# Designing a nanobody against a Parcubacteria nucleotidyltransferase domain

Charged side chains are comfortable in water, so a binder that covers them must offer something in exchange. This site, on a polymerase beta nucleotidyltransferase domain-containing protein from the Parcubacteria group, posed that problem with a mixture of carboxylates, arginines and hydrophobic groups. All structures and changes in binding described here were computed, and none was measured at the bench.

Target sequence: MIEEQYLTKLKSLIEQKIGKEPVKIFIYGSSLERDNFRDIDLGIEGQLSARQISELREYFEESTFPYQIDIIDFNQVSPDFKKEVLNSKMLWIKN

Starting nanobody: QVQLQESGGGLVQAGGSLRLSCAASERNLSTYTMGWFRQGPGKEREFAAAIRWSDGSTYYADSVKGRFTISRDNDKNTVYLQMNSLKPDDTAVYYCAASHLSFEMMEKYPGEINYWGQGTQVTVSS

Backbone model:
Amino acid sequence: MIEEQYLTKLKSLIEQKIGKEPVKIFIYGSSLERDNFRDIDLGIEGQLSARQISELREYFEESTFPYQIDIIDFNQVSPDFKKEVLNSKMLWIKN
Amino acid sequence: QVQLQESGGGLVQAGGSLRLSCAASERNLSTYTMGWFRQGPGKEREFAAAIRWSDGSTYYADSVKGRFTISRDNDKNTVYLQMNSLKPDDTAVYYCAASHLSFEMMEKYPGEINYWGQGTQVTVSS
């Protein structure tokens, strides 16, 4: 599972880049369930444009954050996938 | 709007090798995971292999580990699937895919993938 120091760093990076946007961001997937994970899956709910999503992806790709951050716009996923993820273990990191 | 075009399919004897290519129209693939799926006769489409464009890390289905190698060429925006020790059970249409999903999510939820190639037929004769 994600160590607290990296969780704090992740929240800080998100705040710096999109802290003023009225969106919700959460972690889901194996980084919350396993010690041997490679990626952190982030879901975004709310009003970000496709351009803003792309810029956020590039921001993390160019960063020195030690985990790959895979960002998914939950306005663009199927209703069944969204329901399954939201009914699983998840951690809100921006409200 | 990523357009994907596979090539390299064909007929090959069991035990042989074949290399598939997938050219992508998008010039900046740095935030994409690229993958290969396959669909055999009467079967559902299944994950075979994926590569993260940014760092070249890879992930394979158990059924192809040790026999298939996925790779990329940054200059050509092209993904390859080197298939060795081919078996008749590898006969399928092979599809290239692209998404921002993690390896795990690409394997578990192929329905969330929006960018697919048209497919290339691989036939492995006994």
């Amino acid at each position: 599972m994600i160590e607290e120091q990296y969780l704090t760093k992740l929240k800080s990076l998100i705040e710096q880049k999109i802290g003023k946007e009225p969106v919700k961001i959460f972690i889901y997937g194996s980084s919350l369930e396993r010690d041997n994970f490679r990626d952190i899956d982030l879901g975004i709910e709310g009003q970000l444009s496709a351009r803003q999503i792309s810029e956020l992806r590039e921001y993390f790709e160019e960063s020195t954050f030690p985990y790959q951050i895979d960002i998914i716009d939950f306005n663009q996923v199927s209703p069944d996938f969204k329901k399954e993820v939201l009914n699983s273990k998840m951690l809100w990191i921006k409200n | 709007q990523v357009q994907l075009q596979e090539s390299g399919g064909g007929l090959v004897q069991a035990g042989g090798s074949l290399r598939l290519s997938c050219a992508a129209s998008e010039r900046n693939l740095s935030t994409y995971t690229m993958g290969w799926f396959r669909q055999g006769p009467g079967k559902e489409r299944e994950f075979a292999a994926a590569i993260r464009w940014s760092d070249g890390s890879t992930y394979y289905a158990d059924s192809v580990k040790g026999r298939f190698t996925i790779s990329r060429d940054n200059d050509k925006n092209t993904v390859y699937l080197q298939m060795n020790s081919l078996k008749p059970d590898d006969t399928a249409v092979y599809y290239c895919a692209a998404s921002h999903l993690s390896f795990e999510m690409m394997e578990k939820y192929p329905g969330e993938i929006n960018y697919w190639g048209q497919g290339t037929q691989v036939t492995v004769s006994s």

Numbering runs sequentially along each chain, without an antibody scheme. Every mutation was made in the nanobody, and each step was compared with the incumbent, the best design up to that point.

Step 1. Tyr109Arg replaced a CDR3 tyrosine that lay against target Phe81 and Glu84 and hydrogen-bonded to the latter. The computed call was far worse. No reliable pose emerged, suggesting that a positive charge near Glu84 could not substitute for the ring.

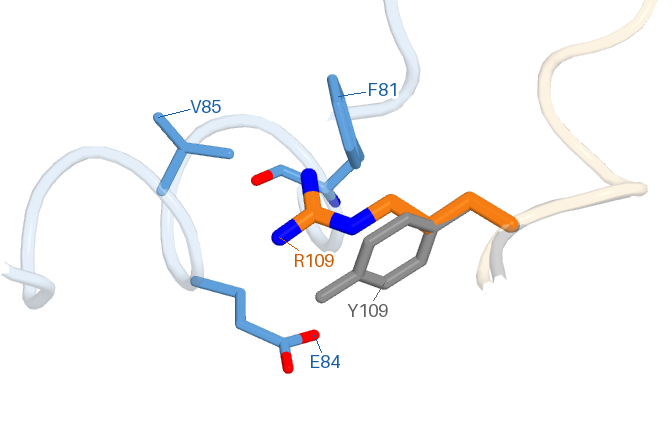
Tyr109Arg, overlaid on the earlier pose near target Phe81 and Glu84, with the old side chain gray, the new one orange and target residues blue. Dashes in these pictures mark polar contacts in a single prediction; the text follows the consensus of the predictions, so the two can differ.

Step 2. Arg52Phe removed a CDR2 arginine that formed salt bridges with target Asp39 and Asp70 and touched Gln68. With this mutation, recognition was predicted to deteriorate sharply. The variant could not be placed with confidence, plausibly because the aspartates had lost their countercharge.

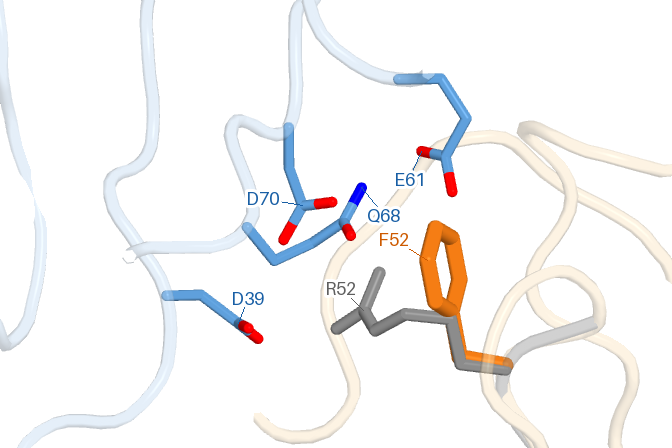
Arg52Phe, overlaid on the earlier pose near target Asp39, Gln68 and Asp70.

Step 3. Ser102Tyr+Tyr109Lys+Glu112Ile altered CDR3. Ser102 had hydrogen-bonded to target Asp41 beside Asp39 and Asp70, Tyr109 had met target Phe81 and Glu84, and Glu112 had hydrogen-bonded to target Ser78 and touched Phe81. Following these mutations, the modelled complex showed severely impaired binding. Its pose was uncertain, and no single mutation could be blamed.

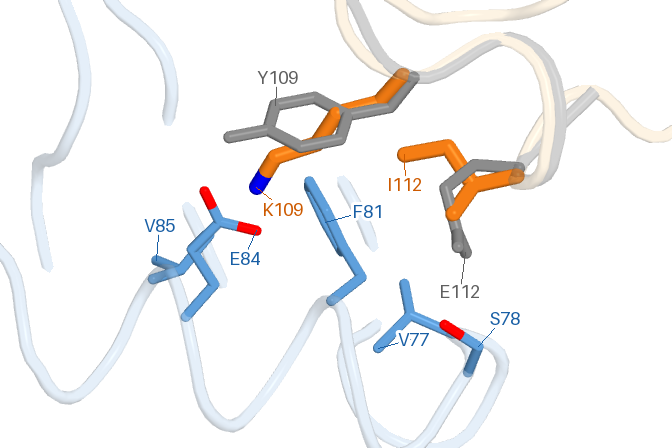
Tyr109Lys and Glu112Ile, overlaid on the earlier pose near target Ser78, Phe81 and Glu84.

Step 4. His100Glu changed a CDR3 histidine that rested against target Arg57 and hydrogen-bonded to it. The predicted verdict was far worse. Although glutamate beside arginine looks attractive, no dependable pose resulted, so the histidine's shape may have mattered more than opposite charges.

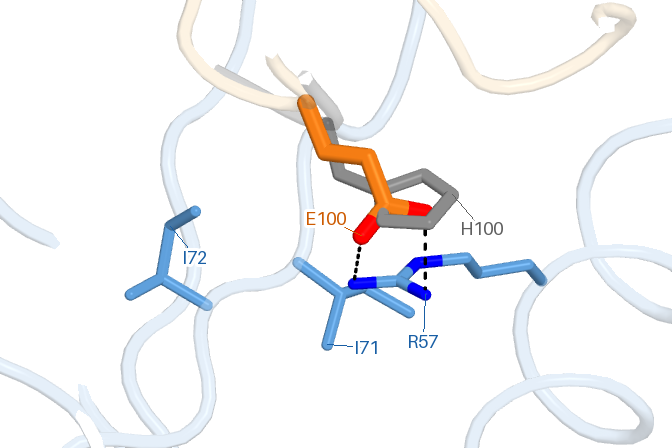
His100Glu near target Arg57, Ile71 and Ile72.

Step 5. Arg52Ser+Tyr59Arg+Ser102Asp replaced the arginine paired with target Asp39 and Asp70, a CDR2 tyrosine grazing target Arg38, and the serine bonded to target Asp41. Recognition was expected to deteriorate greatly. No trustworthy pose remained. Losing a cation and adding an anion beside the aspartates probably hurt, though the effects were not separated.

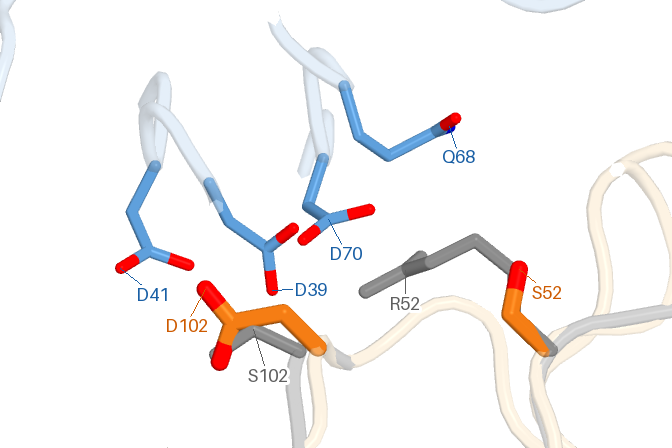
Arg52Ser and Ser102Asp, overlaid on the earlier pose near target Asp39, Asp41 and Asp70.

Step 6. Ser30Arg lengthened a CDR1 residue that only brushed target Glu61. Afterwards, the complex showed improved predicted binding, and the variant became the incumbent. Arg30 formed a salt bridge with target Glu58, lay along Glu61 and hydrogen-bonded to its backbone, while binder Asn28 gained a hydrogen bond to Glu58. A long cation evidently suited this acidic helix.

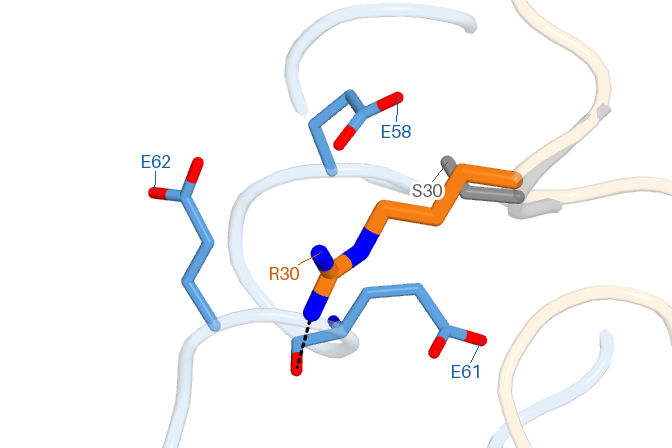
Ser30Arg near target Glu58, Glu61 and Glu62.

Step 7. Ser102Val removed the hydroxyl bonded to target Asp41, close to Asp39 and Asp70. The computed call was far worse. The pose became unreliable, probably because a branched, nonpolar group crowded the carboxylates without replacing the hydrogen bond.

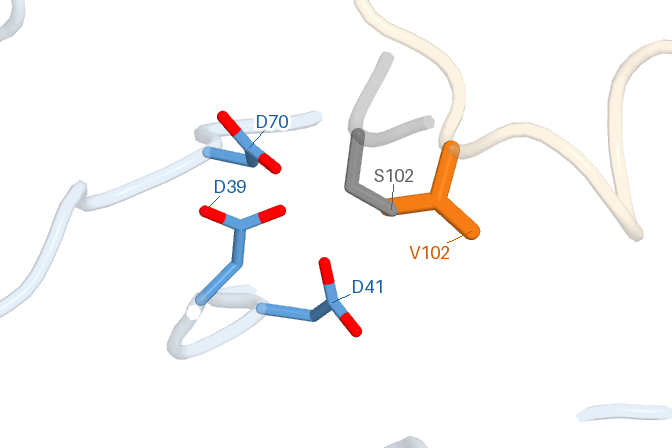
Ser102Val near target Asp39, Asp41 and Asp70.

Step 8. Tyr109Arg was tried again, now alongside Arg30, removing the ring that met target Phe81 and Glu84. Recognition was predicted to deteriorate steeply. Again there was no credible pose, so the gain in CDR1 had not compensated.

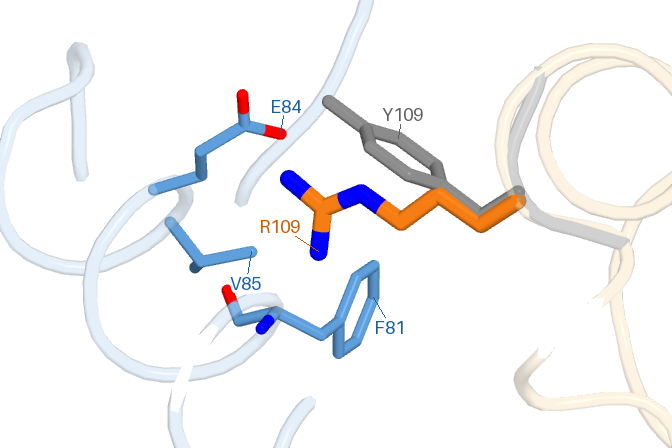
Tyr109Arg, overlaid on the earlier pose near target Phe81, Glu84 and Val85.

Step 9. Tyr109Met put a flexible, nonpolar chain in place of the same tyrosine against target Phe81 and Glu84. Following this mutation, modelled binding was badly impaired. The pose was again unresolved. Since both arginine and methionine fared poorly, the position probably needed tyrosine's flat ring, its hydroxyl or both.

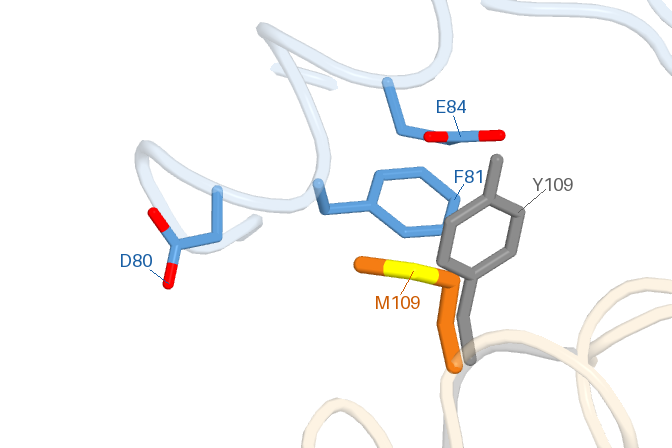
Tyr109Met near target Asp80, Phe81 and Glu84.

Step 10. Arg52Lys exchanged the cation that paired with target Asp39 and Asp70 and touched Gln68. The predicted verdict was better, making this the incumbent. Lys52 kept the salt bridges but left Gln68, which gained a hydrogen bond from binder Ser54. Binder Glu104 also bonded to the backbone of target Ser30. Preserving the charge while letting neighbours adjust may explain the gain.

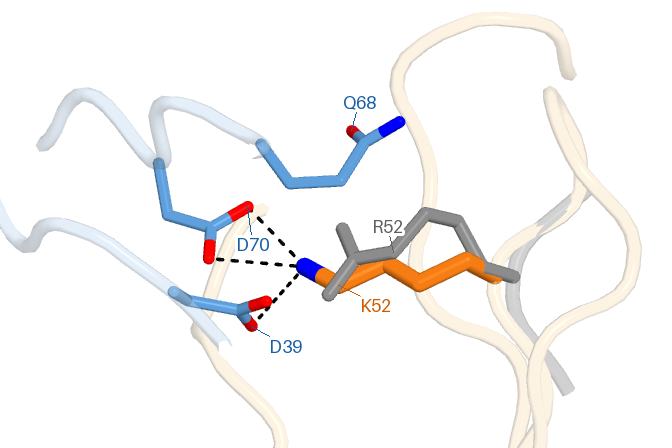
Arg52Lys near target Asp39, Gln68 and Asp70.

Step 11. Thr33Ile+Lys52Arg+Asp55Ser changed a CDR1 threonine with no stable target contact, the lysine paired with target Asp39 and Asp70, and a CDR2 aspartate hydrogen-bonded to target Gln68. Recognition was expected to improve, and all three were carried forward. Arg52 kept the salt bridges and touched Gln68 again, binder Ser54 lost its bond to Gln68, and binder Glu112 settled against target Ser78. Neither Ile33 nor Ser55 made lasting contact. Removing negative charge near an acidic surface may have helped, but no mutation could be credited individually.

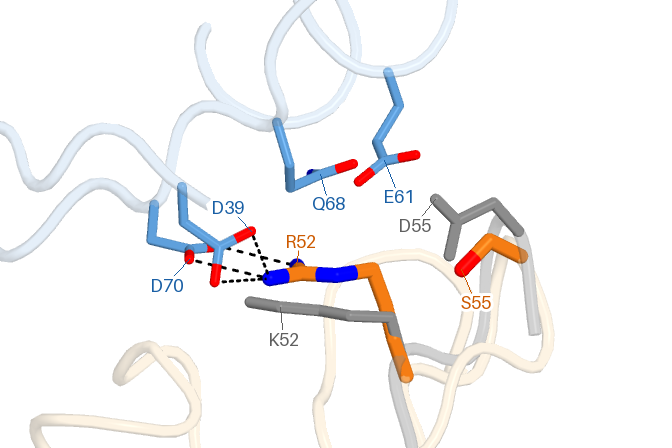
Lys52Arg and Asp55Ser near target Asp39, Glu61, Gln68 and Asp70.

Step 12. His100Lys replaced the histidine that lay against and hydrogen-bonded to target Arg57. The resulting complex showed impaired predicted binding. Lys100 still touched Arg57, but had traded the hydrogen bond for a likely repulsion between positive charges. Binder Asn28 also lost its bond to target Glu58.

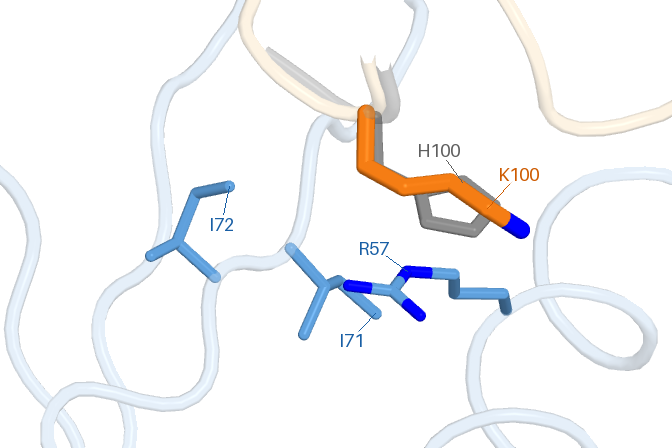
His100Lys near target Arg57, Ile71 and Ile72.

Step 13. Ser102Asp, this time alone, changed the serine that bonded to target Asp41 and touched Asp70. The computed call was worse. Asp102 sat close to target Asp39, Asp41 and Asp70, and repulsion probably disturbed the loop: binder Thr58 and Phe103 lost contact with target Arg38, and binder Glu104 lost its hydrogen bond to target Ser30.

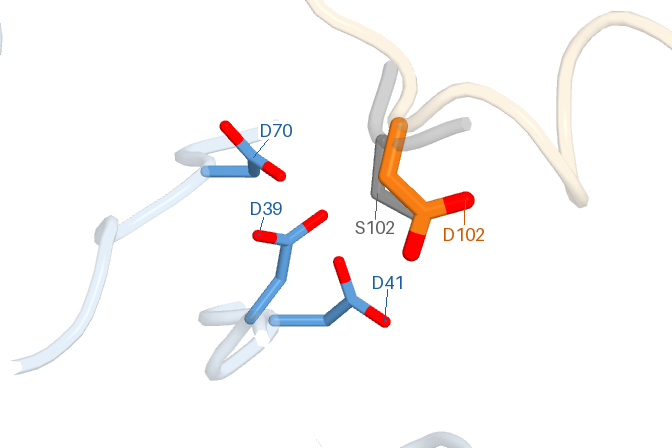
Ser102Asp near target Asp39, Asp41 and Asp70.

Step 14. Leu101Pro replaced a CDR3 leucine nestled against target Ile72. Recognition was predicted to deteriorate drastically. Pro101 made no persistent contact, and the same links to target Arg38 and Ser30 disappeared, although binder Met105 reached target Phe81. Proline probably both removed hydrophobic contact and constrained the backbone unfavorably.

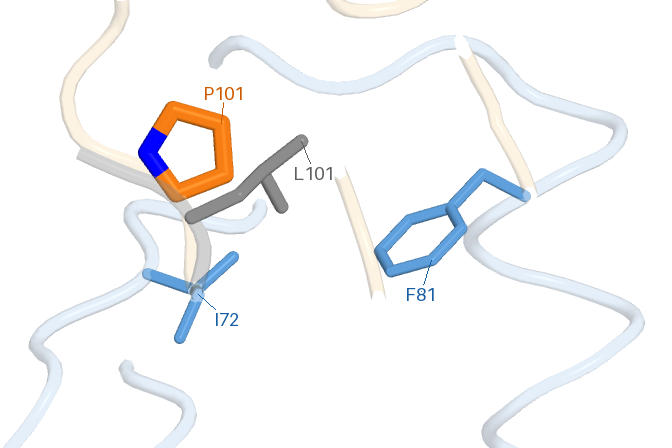
Leu101Pro near target Ile72 and Phe81.

Step 15. Arg52Phe was repeated on the current incumbent, removing the arginine that paired with target Asp39 and Asp70 and touched Gln68. Following it, modelled binding was impaired, though less severely than in step 2. Phe52 leaned on target Glu61 and Gln68, and binder Ser57 gained a hydrogen bond to target Arg38. These contacts apparently could not repay the lost salt bridges.

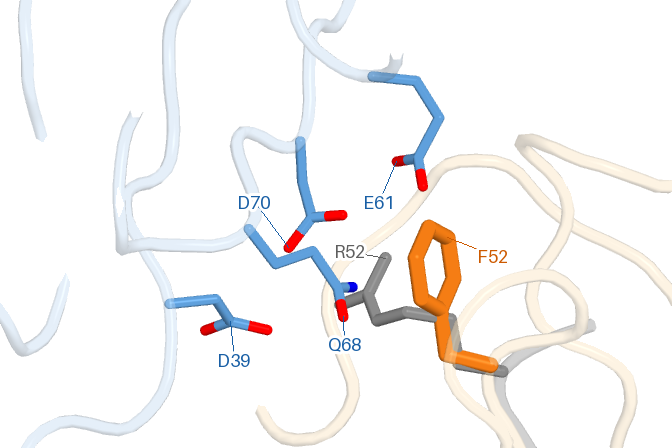
Arg52Phe near target Asp39, Glu61, Gln68 and Asp70.

Step 16. Met105Trp enlarged a CDR3 residue lying against target Tyr28 and Asp41. The predicted verdict was essentially no difference, so the incumbent stayed. Trp105 touched target Tyr28, Phe81 and Glu84 and hydrogen-bonded to Asp41, but binder Phe103 lost target Arg38. Gains and losses may have cancelled, a reminder that a broader footprint need not mean tighter predicted binding.

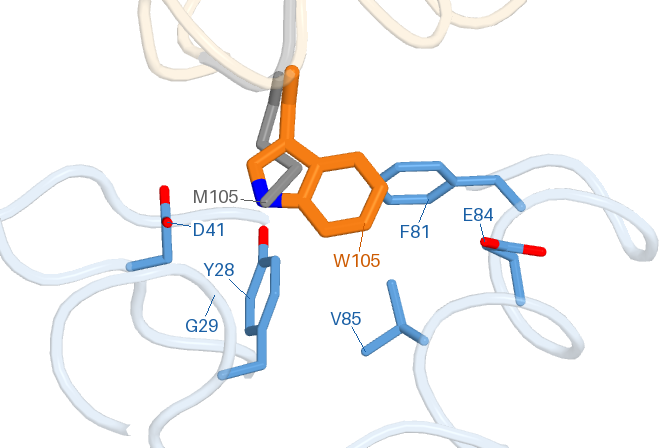
Met105Trp near target Tyr28, Asp41, Phe81 and Glu84.

Step 17. Leu101Ala shortened the leucine that met target Ile72. Recognition was expected to deteriorate. Ala101 only skimmed target Asp70 and Ile72, binder Thr58 and Phe103 lost target Arg38, and binder Met105 left target Asp41, although Tyr109 regained its bond to target Glu84. Together with the proline result, this suggested that leucine's bulk helped to seat the loop.

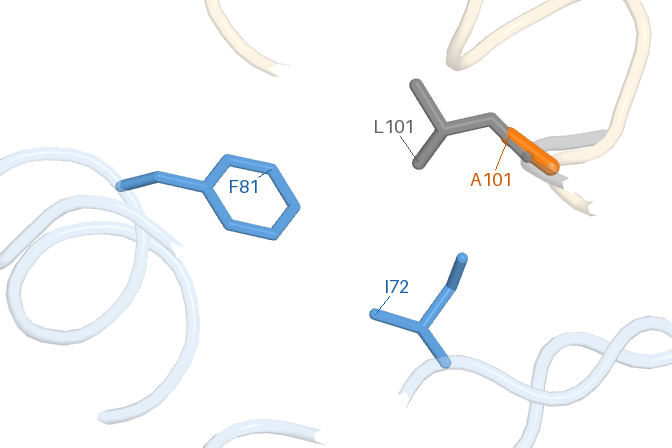
Leu101Ala near target Ile72 and Phe81.

Step 18. Its mutation, His100Tyr, put a larger ring in place of the histidine that touched and hydrogen-bonded to target Arg57. The complex then showed impaired predicted binding. Tyr100 stayed against Arg57 without the hydrogen bond, and the backbone of binder Thr58 lost its bond to target Arg38. Histidine seemed to combine fit and bonding in a way that glutamate, lysine and tyrosine did not.

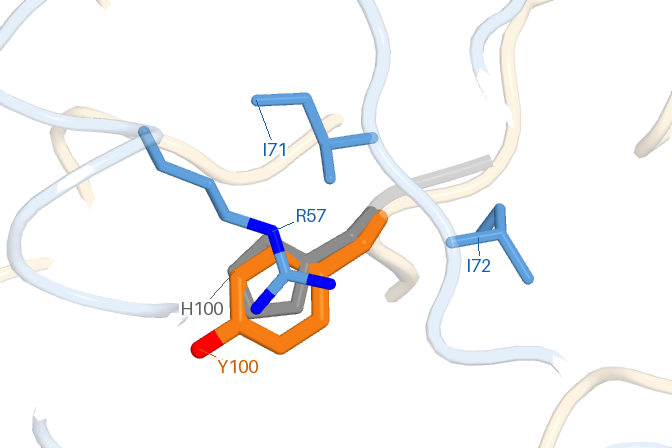
His100Tyr near target Arg57, Ile71 and Ile72.

The best design overall came from step 11 and differed from the start by Ser30Arg+Thr33Ile+Asp55Ser, with position 52 back at arginine. Its predicted binding was far better than that of the starting nanobody, and its interface was modelled with confidence.

Final nanobody: QVQLQESGGGLVQAGGSLRLSCAASERNLRTYIMGWFRQGPGKEREFAAAIRWSSGSTYYADSVKGRFTISRDNDKNTVYLQMNSLKPDDTAVYYCAASHLSFEMMEKYPGEINYWGQGTQVTVSS

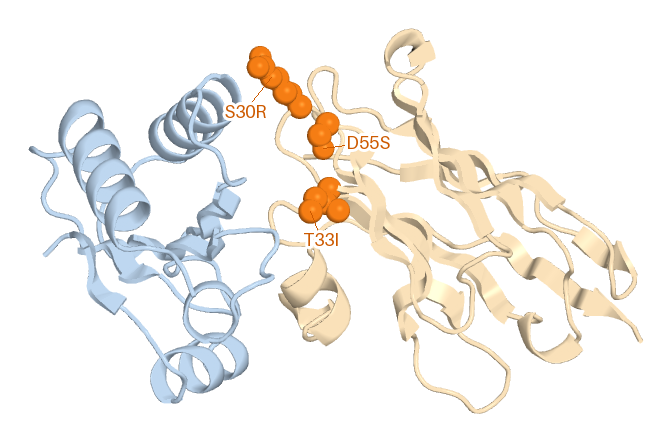
The whole final complex, with the target pale blue, the binder pale orange and side chains that differ from the start as orange spheres.

For this target, the predictions favored positive charge directed at acidic patches: arginine at binder position 30, which finally paired with target Glu58 and Glu62, and arginine or lysine at 52 for target Asp39 and Asp70. In CDR3, they favored histidine at 100 against target Arg57, leucine at 101 against target Ile72, a small hydrogen-bonding serine at 102 for target Asp41, and tyrosine at 109 against target Phe81 and Glu84. Position 105 accepted methionine or tryptophan beside target Tyr28. Ile33 and Ser55 were supported only as part of a combination, and binder Phe103, Glu104 and Glu112 made contacts but were never tested alone.

The predictions argued against removing the charge at binder position 52, placing an acidic or branched nonpolar residue at 102, shortening or stiffening 101, and exchanging the rings at 100 and 109 for flexible chains, even when their charge seemed to complement the target.